Side-chain replacements in an antibody Fv designed against a D-alanyl carrier protein

The target was the D-alanyl carrier protein from Lachnospiraceae: MKEDILEILAELCEDEVVKEEEDVELFESGLLDSMAYLELLMEIETRLGITISPSEVSKDDINTPAKFVEFVMNKA

The starting Fv, numbered sequentially along each chain (H: heavy, L: light; target residues unprefixed), was: VH: EVQLVESGGGLVQPGGSLRLSCAASGFDINKDIIHWVRQAPGKGLEWVAYILHLPRFRDYADSVKGRFTISADTSKNTAYLQMNSLRAEDTAVYYCARLGKLLRRRRGEERYYWGQGTLVTVSS VL: DIQMTQSPSSLSASVGDRVTITCRASQDIADALAWYQQKPGKAPKLLIYSASNLASGVPSRFSGSGSGTDFTLTISSLQPEDFATYYCQQRQQLPLTFGQGTKVEIK

A model of the two together, with the target as the first chain:
């Protein structure tokens, strides 16, 4: 589960750093923007079956790989 | 070749309704974010709405929220903008567009595409 | 909402001039900034994405720079086909917002 979430995140960020540095800030670094983030949530649903609506998430709650993984796993 | 073609614009009275269509070819609309952007005559660009093909993946600019509804029919590869309770300030050329870098996606030419636009005039 | 403020609103220039247009975001948008060119009666055309990356088919006289809140589009030597209106656009967060535009006119 965690590895699958990180693989999807790395694909959308186009950078493997998100697997290595779990505390890197995703939005301030430019690894994600609002449109890549929307696609990320859709890929999580289509590939892992976990539904996350864009409206239910604050960027501050998922702005690192560690936080994002924890959020997705709590929704599983 | 990627193409986006808008249709459905025209003249309508205040309070009226129109439905705009955005027919896509060269890609599946269920694999990308489709936006509507409008431009009033002689004015700048204003983002209106987006849709990504799942129902909860859509949102609107505050200026149109509650009056406009974006939708898609993947079997026709077409997005729609239903515009209700139209006002004079909704008068604009309406573009559908792909407005973004999908980092894992295709070559640059397929990342940003705009249709030709369709004119909506709201006037008595 | 993130406001995008362009400067100047218009400018007059001659062929061969160096032209600089600035765009300021009301909050940090990292490099999530695009520049578009629009000619009358046409849809906008992408010039620069991610603040500094030249879009496919765009002449190298166009360049973009900046990050955070302050961004610049530069045309190193203005050509006749560059007389148009230019817009910046942020995609850091929804709603997507554009600058008000900069009209570049022939002097």
């Amino acid at each position: 589960m965690k590895e699958d979430i990180l693989e999807i995140l790395a694909e959308l960020c186009e950078d493997e750093v998100v697997k290595e540095e779990e505390d890197v800030e995703l939005f301030e670094s430019g690894l994600l923007d609002s449109m890549a983030y929307l696609e990320l949530l859709m890929e999580i649903e289509t590939r892992l079956g976990i539904t996350i609506s864009p409206s239910e998430v604050s960027k501050d709650d998922i702005n690192t790989p560690a936080k994002f993984v924890e959020f997705v796993m709590n929704k599983a | 070749e990627v193409q986006l073609v808008e249709s459905g614009g025209g003249l309508v009275q205040p309070g009226g309704s129109l439905r705009l269509s955005c027919a896509a070819s060269g890609f599946d609309i269920n694999k990308d974010i489709i936006h509507w952007v409008r431009q009033a005559p002689g004015k700048g660009l204003e983002w209106v709405a987006y849709i990504l093909h799942l129902p909860r993946f859509r949102d609107y600019a505050d200026s149109v929220k509650g009056r406009f509804t974006i939708s898609a029919d993947t079997s026709k590869n077409t997005a729609y903008l239903q515009m209700n309770s139209l006002r004079a300030e909704d008068t604009a050329v309406y573009y559908c567009a792909r407005l973004g870098k999908l980092l894992r996606r295709r070559r640059g030419e397929e990342r940003y595409y705009w249709g030709q636009g369709t004119l909506v005039t709201v006037s008595s | 909402d993130i406001q995008m403020t362009q400067s100047p609103s218009s400018l007059s220039a001659s062929v061969g001039d160096r032209v600089t247009i600035t765009c300021r975001a009301s909050q940090d948008i990292a490099d999530a900034l695009a520049w578009y060119q629009q000619k009358p009666g046409k849809a906008p055309k992408l010039l620069i994405y991610s603040a500094s990356n030249l879009a496919s088919g765009v002449p190298s006289r166009f360049s973009g720079s900046g990050s955070g809140t302050d961004f610049t589009l530069t045309i190193s030597s203005l050509q006749p086909e560059d007389f148009a209106t230019y817009y910046c656009q942020q995609r850091q967060q929804l709603p997507l917002t554009f600058g008000q535009g900069t009209k570049v006119e022939i002097k």

All structures and outcomes came from computational prediction, and none was measured in an experiment.

Step 1 combined H:I33V with L:L94T. H:I33 had rested against M35 and L38, while L:L94 had grazed S34 and L38. The variant was predicted to bind more weakly, and the starting design remained the reference. No reliable pose emerged, but either replacement may have reduced nonpolar coverage of this helix.

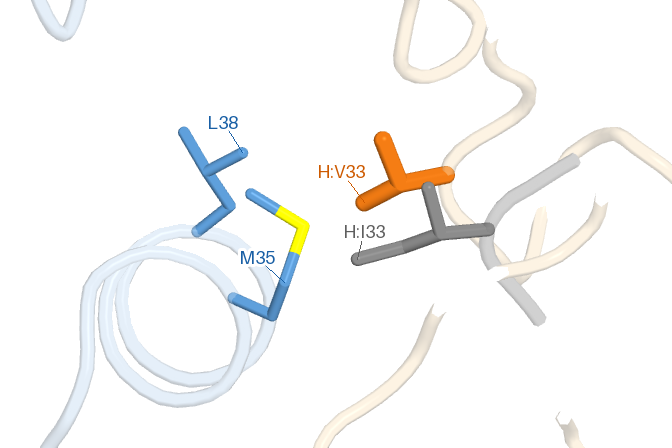
H:I33V beside M35 and L38, with the old side chain gray, the new one orange and target residues blue. Each close-up shows one of several predicted models, with close polar atoms joined by dashes; the discussion ignores those that don't recur across predictions.

Step 2, H:F57M, replaced a ring that lay against L38, L41, M42 and P54. Predicted binding weakened. The variant could not be placed with confidence, although a flexible methionine would plausibly fill this hydrophobic patch less well than a rigid ring.

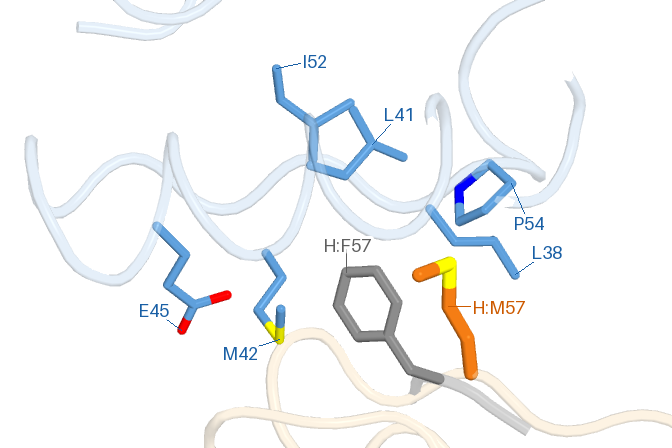
H:F57M with L38, L41, M42 and P54.

Step 3 introduced H:L102R where leucine had only brushed E14 and E39. This design was predicted to bind more tightly and became the reference. The arginine itself scarcely reached E14, but H:L52 and H:K101 now met E39, and H:R104 met L31. A positive charge probably suited these acidic surroundings.

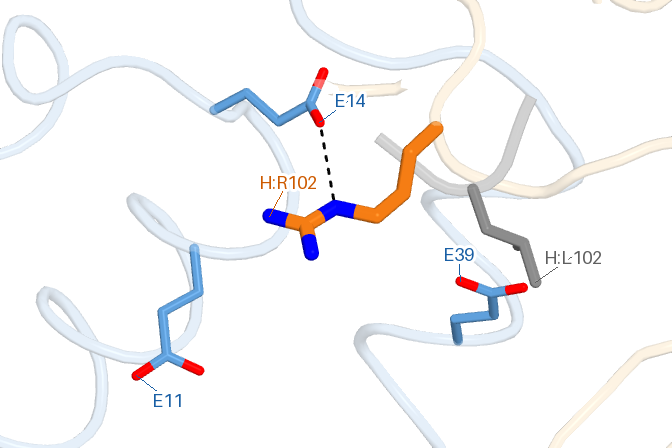
H:L102R near E11, E14 and E39.

In step 4, H:L52E altered a leucine in contact with L38, E39 and M42. Much weaker binding was predicted. The pose was uncertain, but a carboxylate would likely be costly to bury between nonpolar side chains and next to E39.

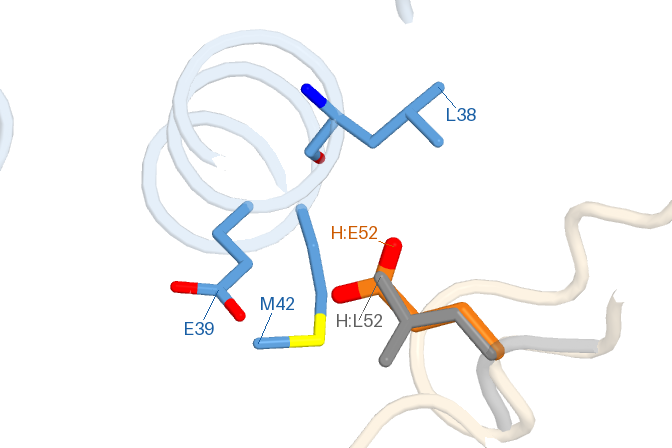
H:L52E, overlaid on the earlier pose, with L38, E39 and M42.

Step 5 paired H:Y50D with L:Q93N. The tyrosine had leaned on L38, and the glutamine had lightly touched S34 and K59. The pair was predicted to bind far more weakly and gave no dependable pose. Exchanging a ring for a charge beside L38 was a plausible cause, though it was not tested alone.

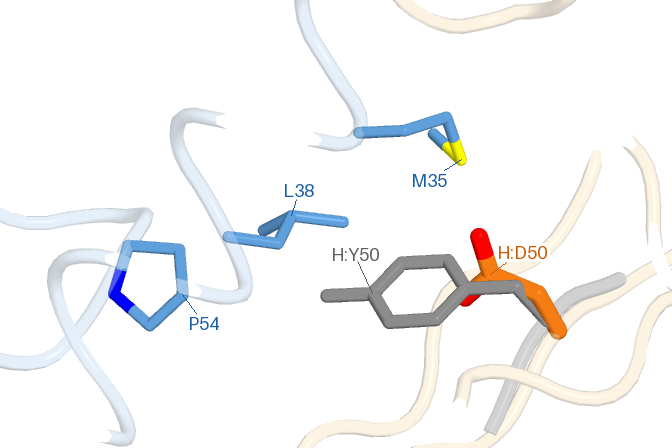
H:Y50D, overlaid on the earlier pose, with M35, L38 and P54.

Step 6 comprised H:K101A, L:R91Y and L:L96F. H:K101 had contacted E39, and L:L96 had skimmed S34 and M35. L:R91 had formed a salt bridge with D33, backbone hydrogen bonds with S34 and a contact with M35. Modelled binding was much weaker. H:A101 barely reached D33 and M35, L:Y91 merely lay against D33, and L:F96 met M35 while H:H35 lost it. The lost polar bonds may have mattered, but no single replacement could be blamed.

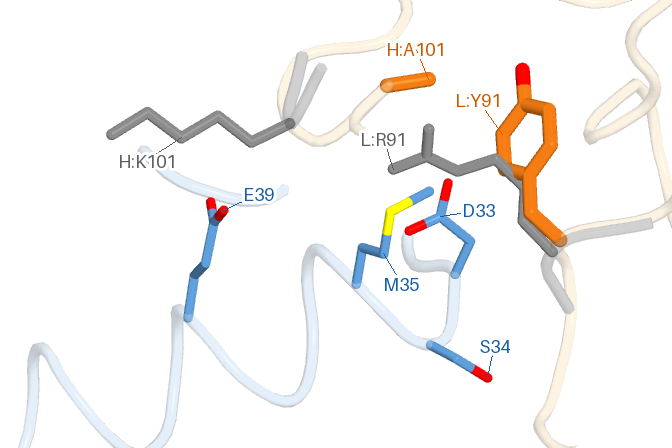
L:R91Y and H:K101A with D33, S34, M35 and E39.

Step 7, H:P55A, changed a proline that had no persistent target contact. Tighter binding was predicted, and the replacement was kept. H:A55 settled against M42, while H:H53 and H:F57 left that residue and H:L52 left E39. Removing proline's backbone constraint may have let the loop seat more favorably.

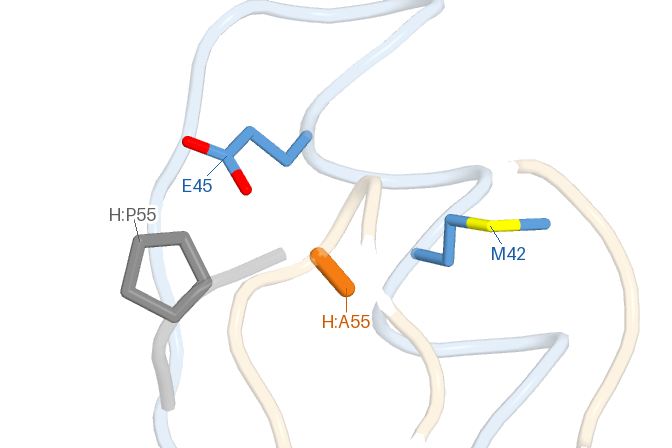
H:P55A near M42 and E45, with the earlier binder overlaid on the new pose.

Step 8 joined H:K31R to L:Q93D. The lysine had made only glancing contact with M42, as had the glutamine with S34 and K59. The variant was predicted to bind more tightly and became the reference. H:R31 formed a salt bridge with E43 and L:D93 another with K59, while H:L54 reached T46. Charge pairing at the edges of the site probably helped, although the two contributions were not separated.

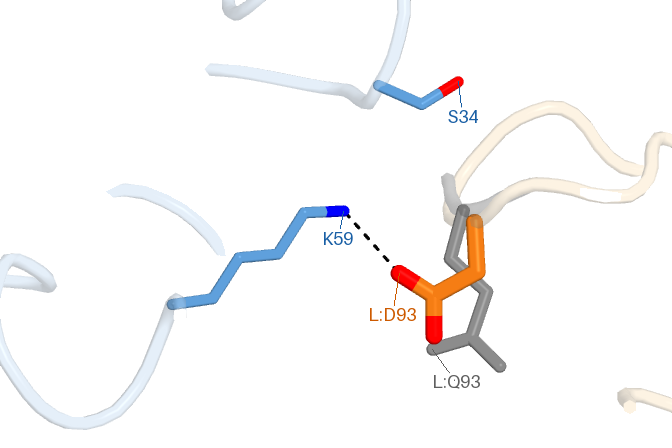
L:Q93D with S34 and K59.

Step 9 introduced H:H35F, H:Y50F and H:L52F. The histidine had touched M35, the tyrosine L38, and the leucine L38 and M42. Predicted affinity fell sharply. The phenylalanines retained those partners and H:F52 added L41, but the H:R31 bridge to E43 disappeared and H:L54 lost M42 and T46. The added bulk may have displaced neighboring residues.

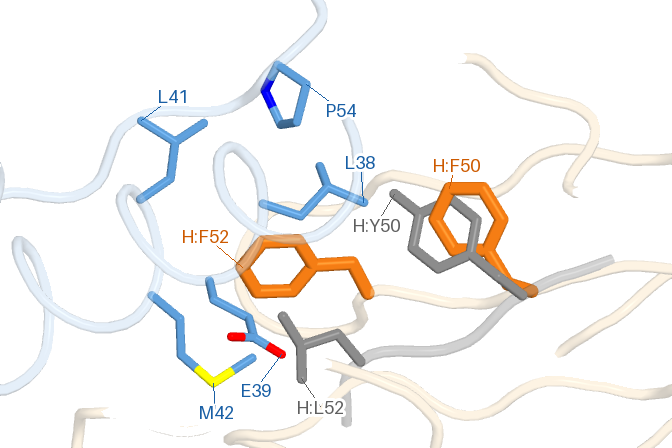
H:L52F and H:Y50F with L38, L41 and M42.

Step 10 tested H:L54I, at a leucine touching M42 and T46, with L:R91Y, at the arginine engaging D33, S34 and M35. Predicted binding was essentially unchanged, so the reference stood. H:I54 kept only M42. L:Y91 lay against D33 and preserved the backbone bonds with S34, suggesting that these mattered more than the salt bridge.

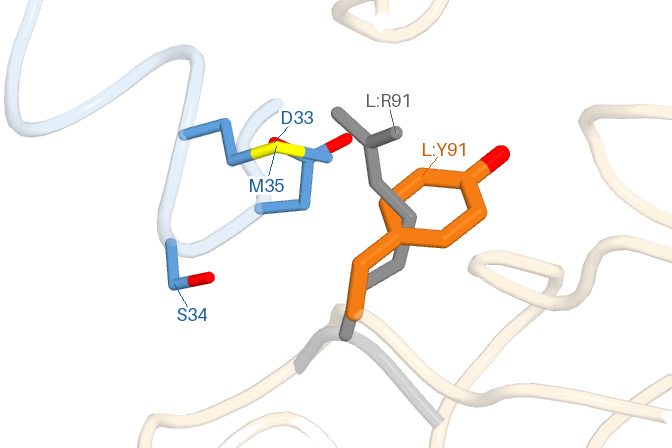
L:R91Y with D33, S34 and M35.

In step 11, the same L:R91Y replacement accompanied H:K101S, which removed a lysine by then salt-bridged to E39. The variant was predicted to bind about as well as the reference and was not adopted. H:S101 hardly touched E39, L:Y91 again held S34, and M35 gained a contact with L:L94 while losing H:L99. Neither of the removed salt bridges appeared essential.

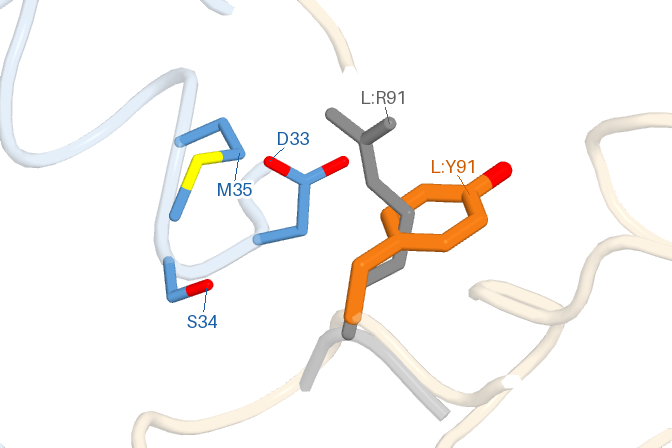
L:R91Y beside D33, S34 and M35.

Step 12, H:G100L, added a side chain where glycine had made no lasting contact. The design was predicted to bind far more weakly. H:L100 pressed against E39, and with H:K101 alongside, it may have crowded the loop or shielded the carboxylate from water.

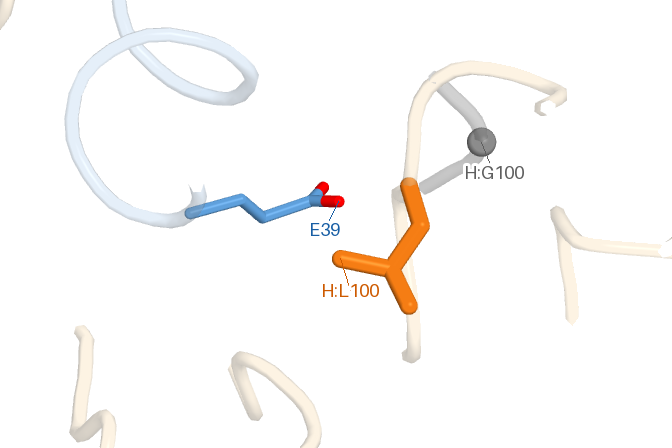
H:G100L beside E39.

Step 13 combined H:F57W, H:R102H and L:Q92L. H:F57 had covered L38, L41 and P54, H:R102 had hydrogen-bonded to the G30 backbone, and L:Q92 had bonded with F27, S34 and K59. A large loss of affinity was predicted. H:W57 added M42 and S53, but H:H102 only grazed L12 and E14, and L:L92, though against F27, kept only the S34 bond. Lost hydrogen bonds may have outweighed the broader packing.

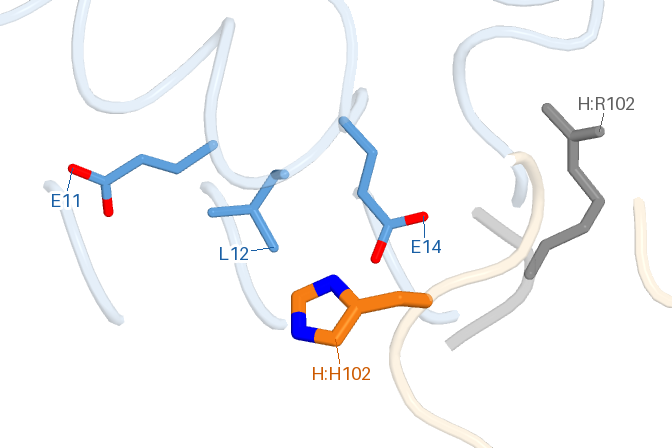
H:R102H near E11, L12 and E14, with the earlier binder overlaid on the new pose.

Step 14 brought together H:G100L, H:K101S and H:Y112D. Of the old residues, only H:K101 had steadily engaged the target, at E39. This variant was predicted to bind more tightly and became the reference. H:L100 now brushed M35, H:S101 and the backbones of H:R102 and H:L103 hydrogen-bonded to E39, and H:R102 bridged to E14. H:D112 made no stable contact, H:H35 and L:R91 lost M35, and the D33 salt bridge broke. The contrast with step 12 suggested that serine, perhaps aided by H:D112, let the loop accommodate leucine and rearrange around E39.

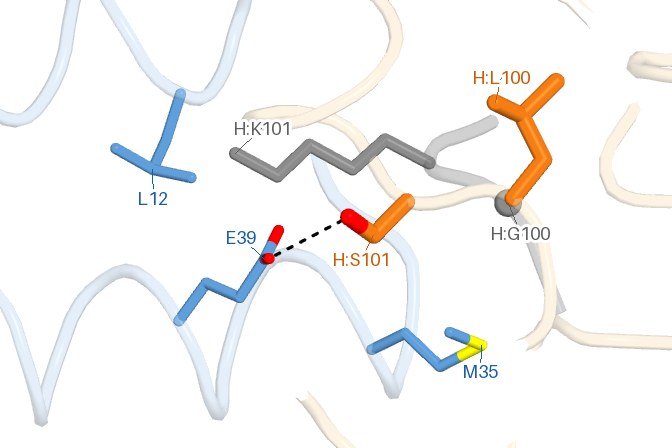
H:K101S and H:G100L with L12, M35 and E39.

Step 15 paired H:R31Q with H:F57Y. The arginine had bridged to E43, and the phenylalanine had contacted L38, L41, I52 and P54. Computed binding was much weaker. H:Q31 only skimmed M42, while H:Y57 lost L38 and hydrogen-bonded to the I52 backbone. The missing salt bridge, the reduced nonpolar packing or both could have been responsible.

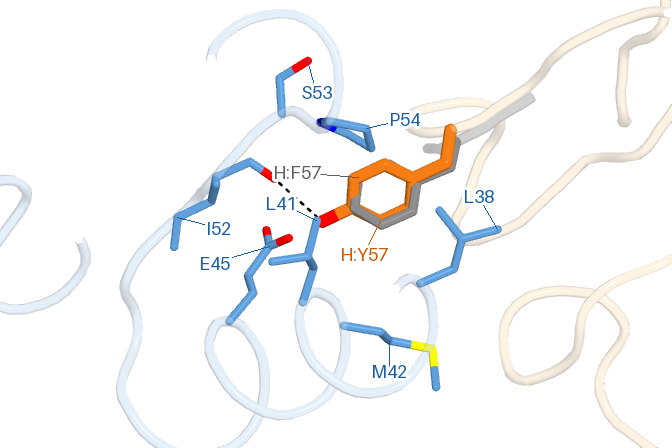
H:F57Y with L38, L41, I52 and P54.

Step 16 made the replacements H:L52N and H:L54R. Both leucines had touched M42, with H:L52 also on L38 and H:L54 on T46. The variant was predicted to bind far more weakly. H:N52 kept only M42 and H:R54 bridged to E45, while H:R31 lost E43, H:I33 lost M35 and H:A55 lost M42. The new charge pair and scattered gains elsewhere apparently did not compensate for disturbing the hydrophobic center.

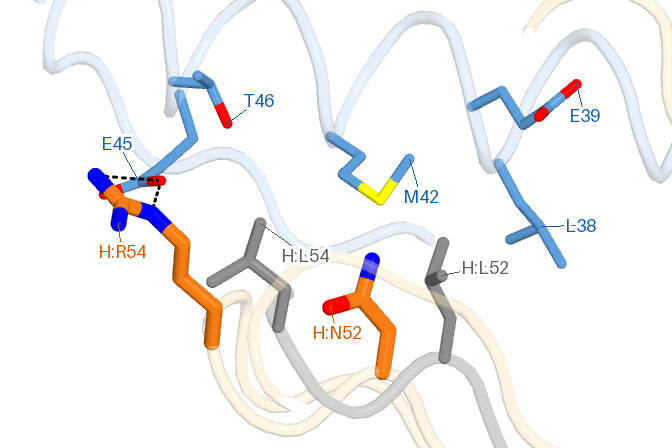
H:L54R and H:L52N with L38, M42, E45 and T46.

The best design was that of step 14, which carried H:K31R, H:P55A, H:G100L, H:K101S, H:L102R, H:Y112D and L:Q93D. It had a confidently modelled interface and was predicted to bind far more tightly than the starting Fv. Its sequence was: VH: EVQLVESGGGLVQPGGSLRLSCAASGFDINRDIIHWVRQAPGKGLEWVAYILHLARFRDYADSVKGRFTISADTSKNTAYLQMNSLRAEDTAVYYCARLLSRLRRRRGEERDYWGQGTLVTVSS VL: DIQMTQSPSSLSASVGDRVTITCRASQDIADALAWYQQKPGKAPKLLIYSASNLASGVPSRFSGSGSGTDFTLTISSLQPEDFATYYCQQRQDLPLTFGQGTKVEIK

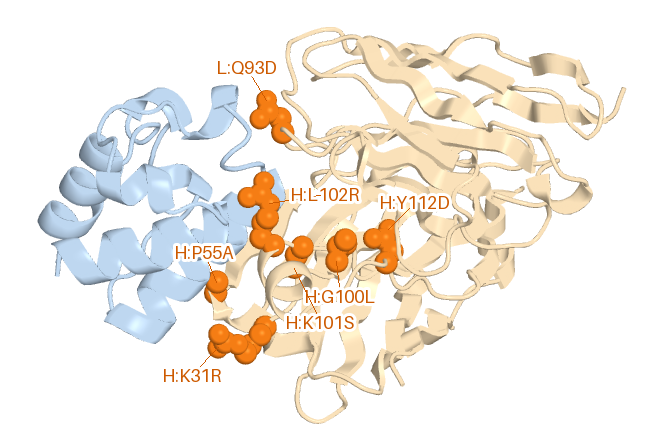
The final complex, with the target pale blue, the binder pale orange and side chains that differ from the start as orange spheres.

Overall, the predictions favored nonpolar coverage of M35, L38, L41 and M42, supplied by H:I33, H:Y50, H:L52, H:L54, H:A55, H:F57 and H:L99. Around this center they favored complementary charges, with H:R31 facing E43, H:R56 facing E45, H:R102 and H:R105 facing E14, and L:D93 facing K59. In the best model, E39 took hydrogen bonds from a small polar H:S101 and the adjoining backbone, while the backbones of L:R91 and L:Q92 held S34. The predictions disfavored an acid at H:52, methionine at H:57, and leucine at H:100 without its companion replacements. On the less direct evidence of combined replacements, they also disfavored added polarity or aromatic bulk over the hydrophobic center and removal of the arginines at H:31 and H:102.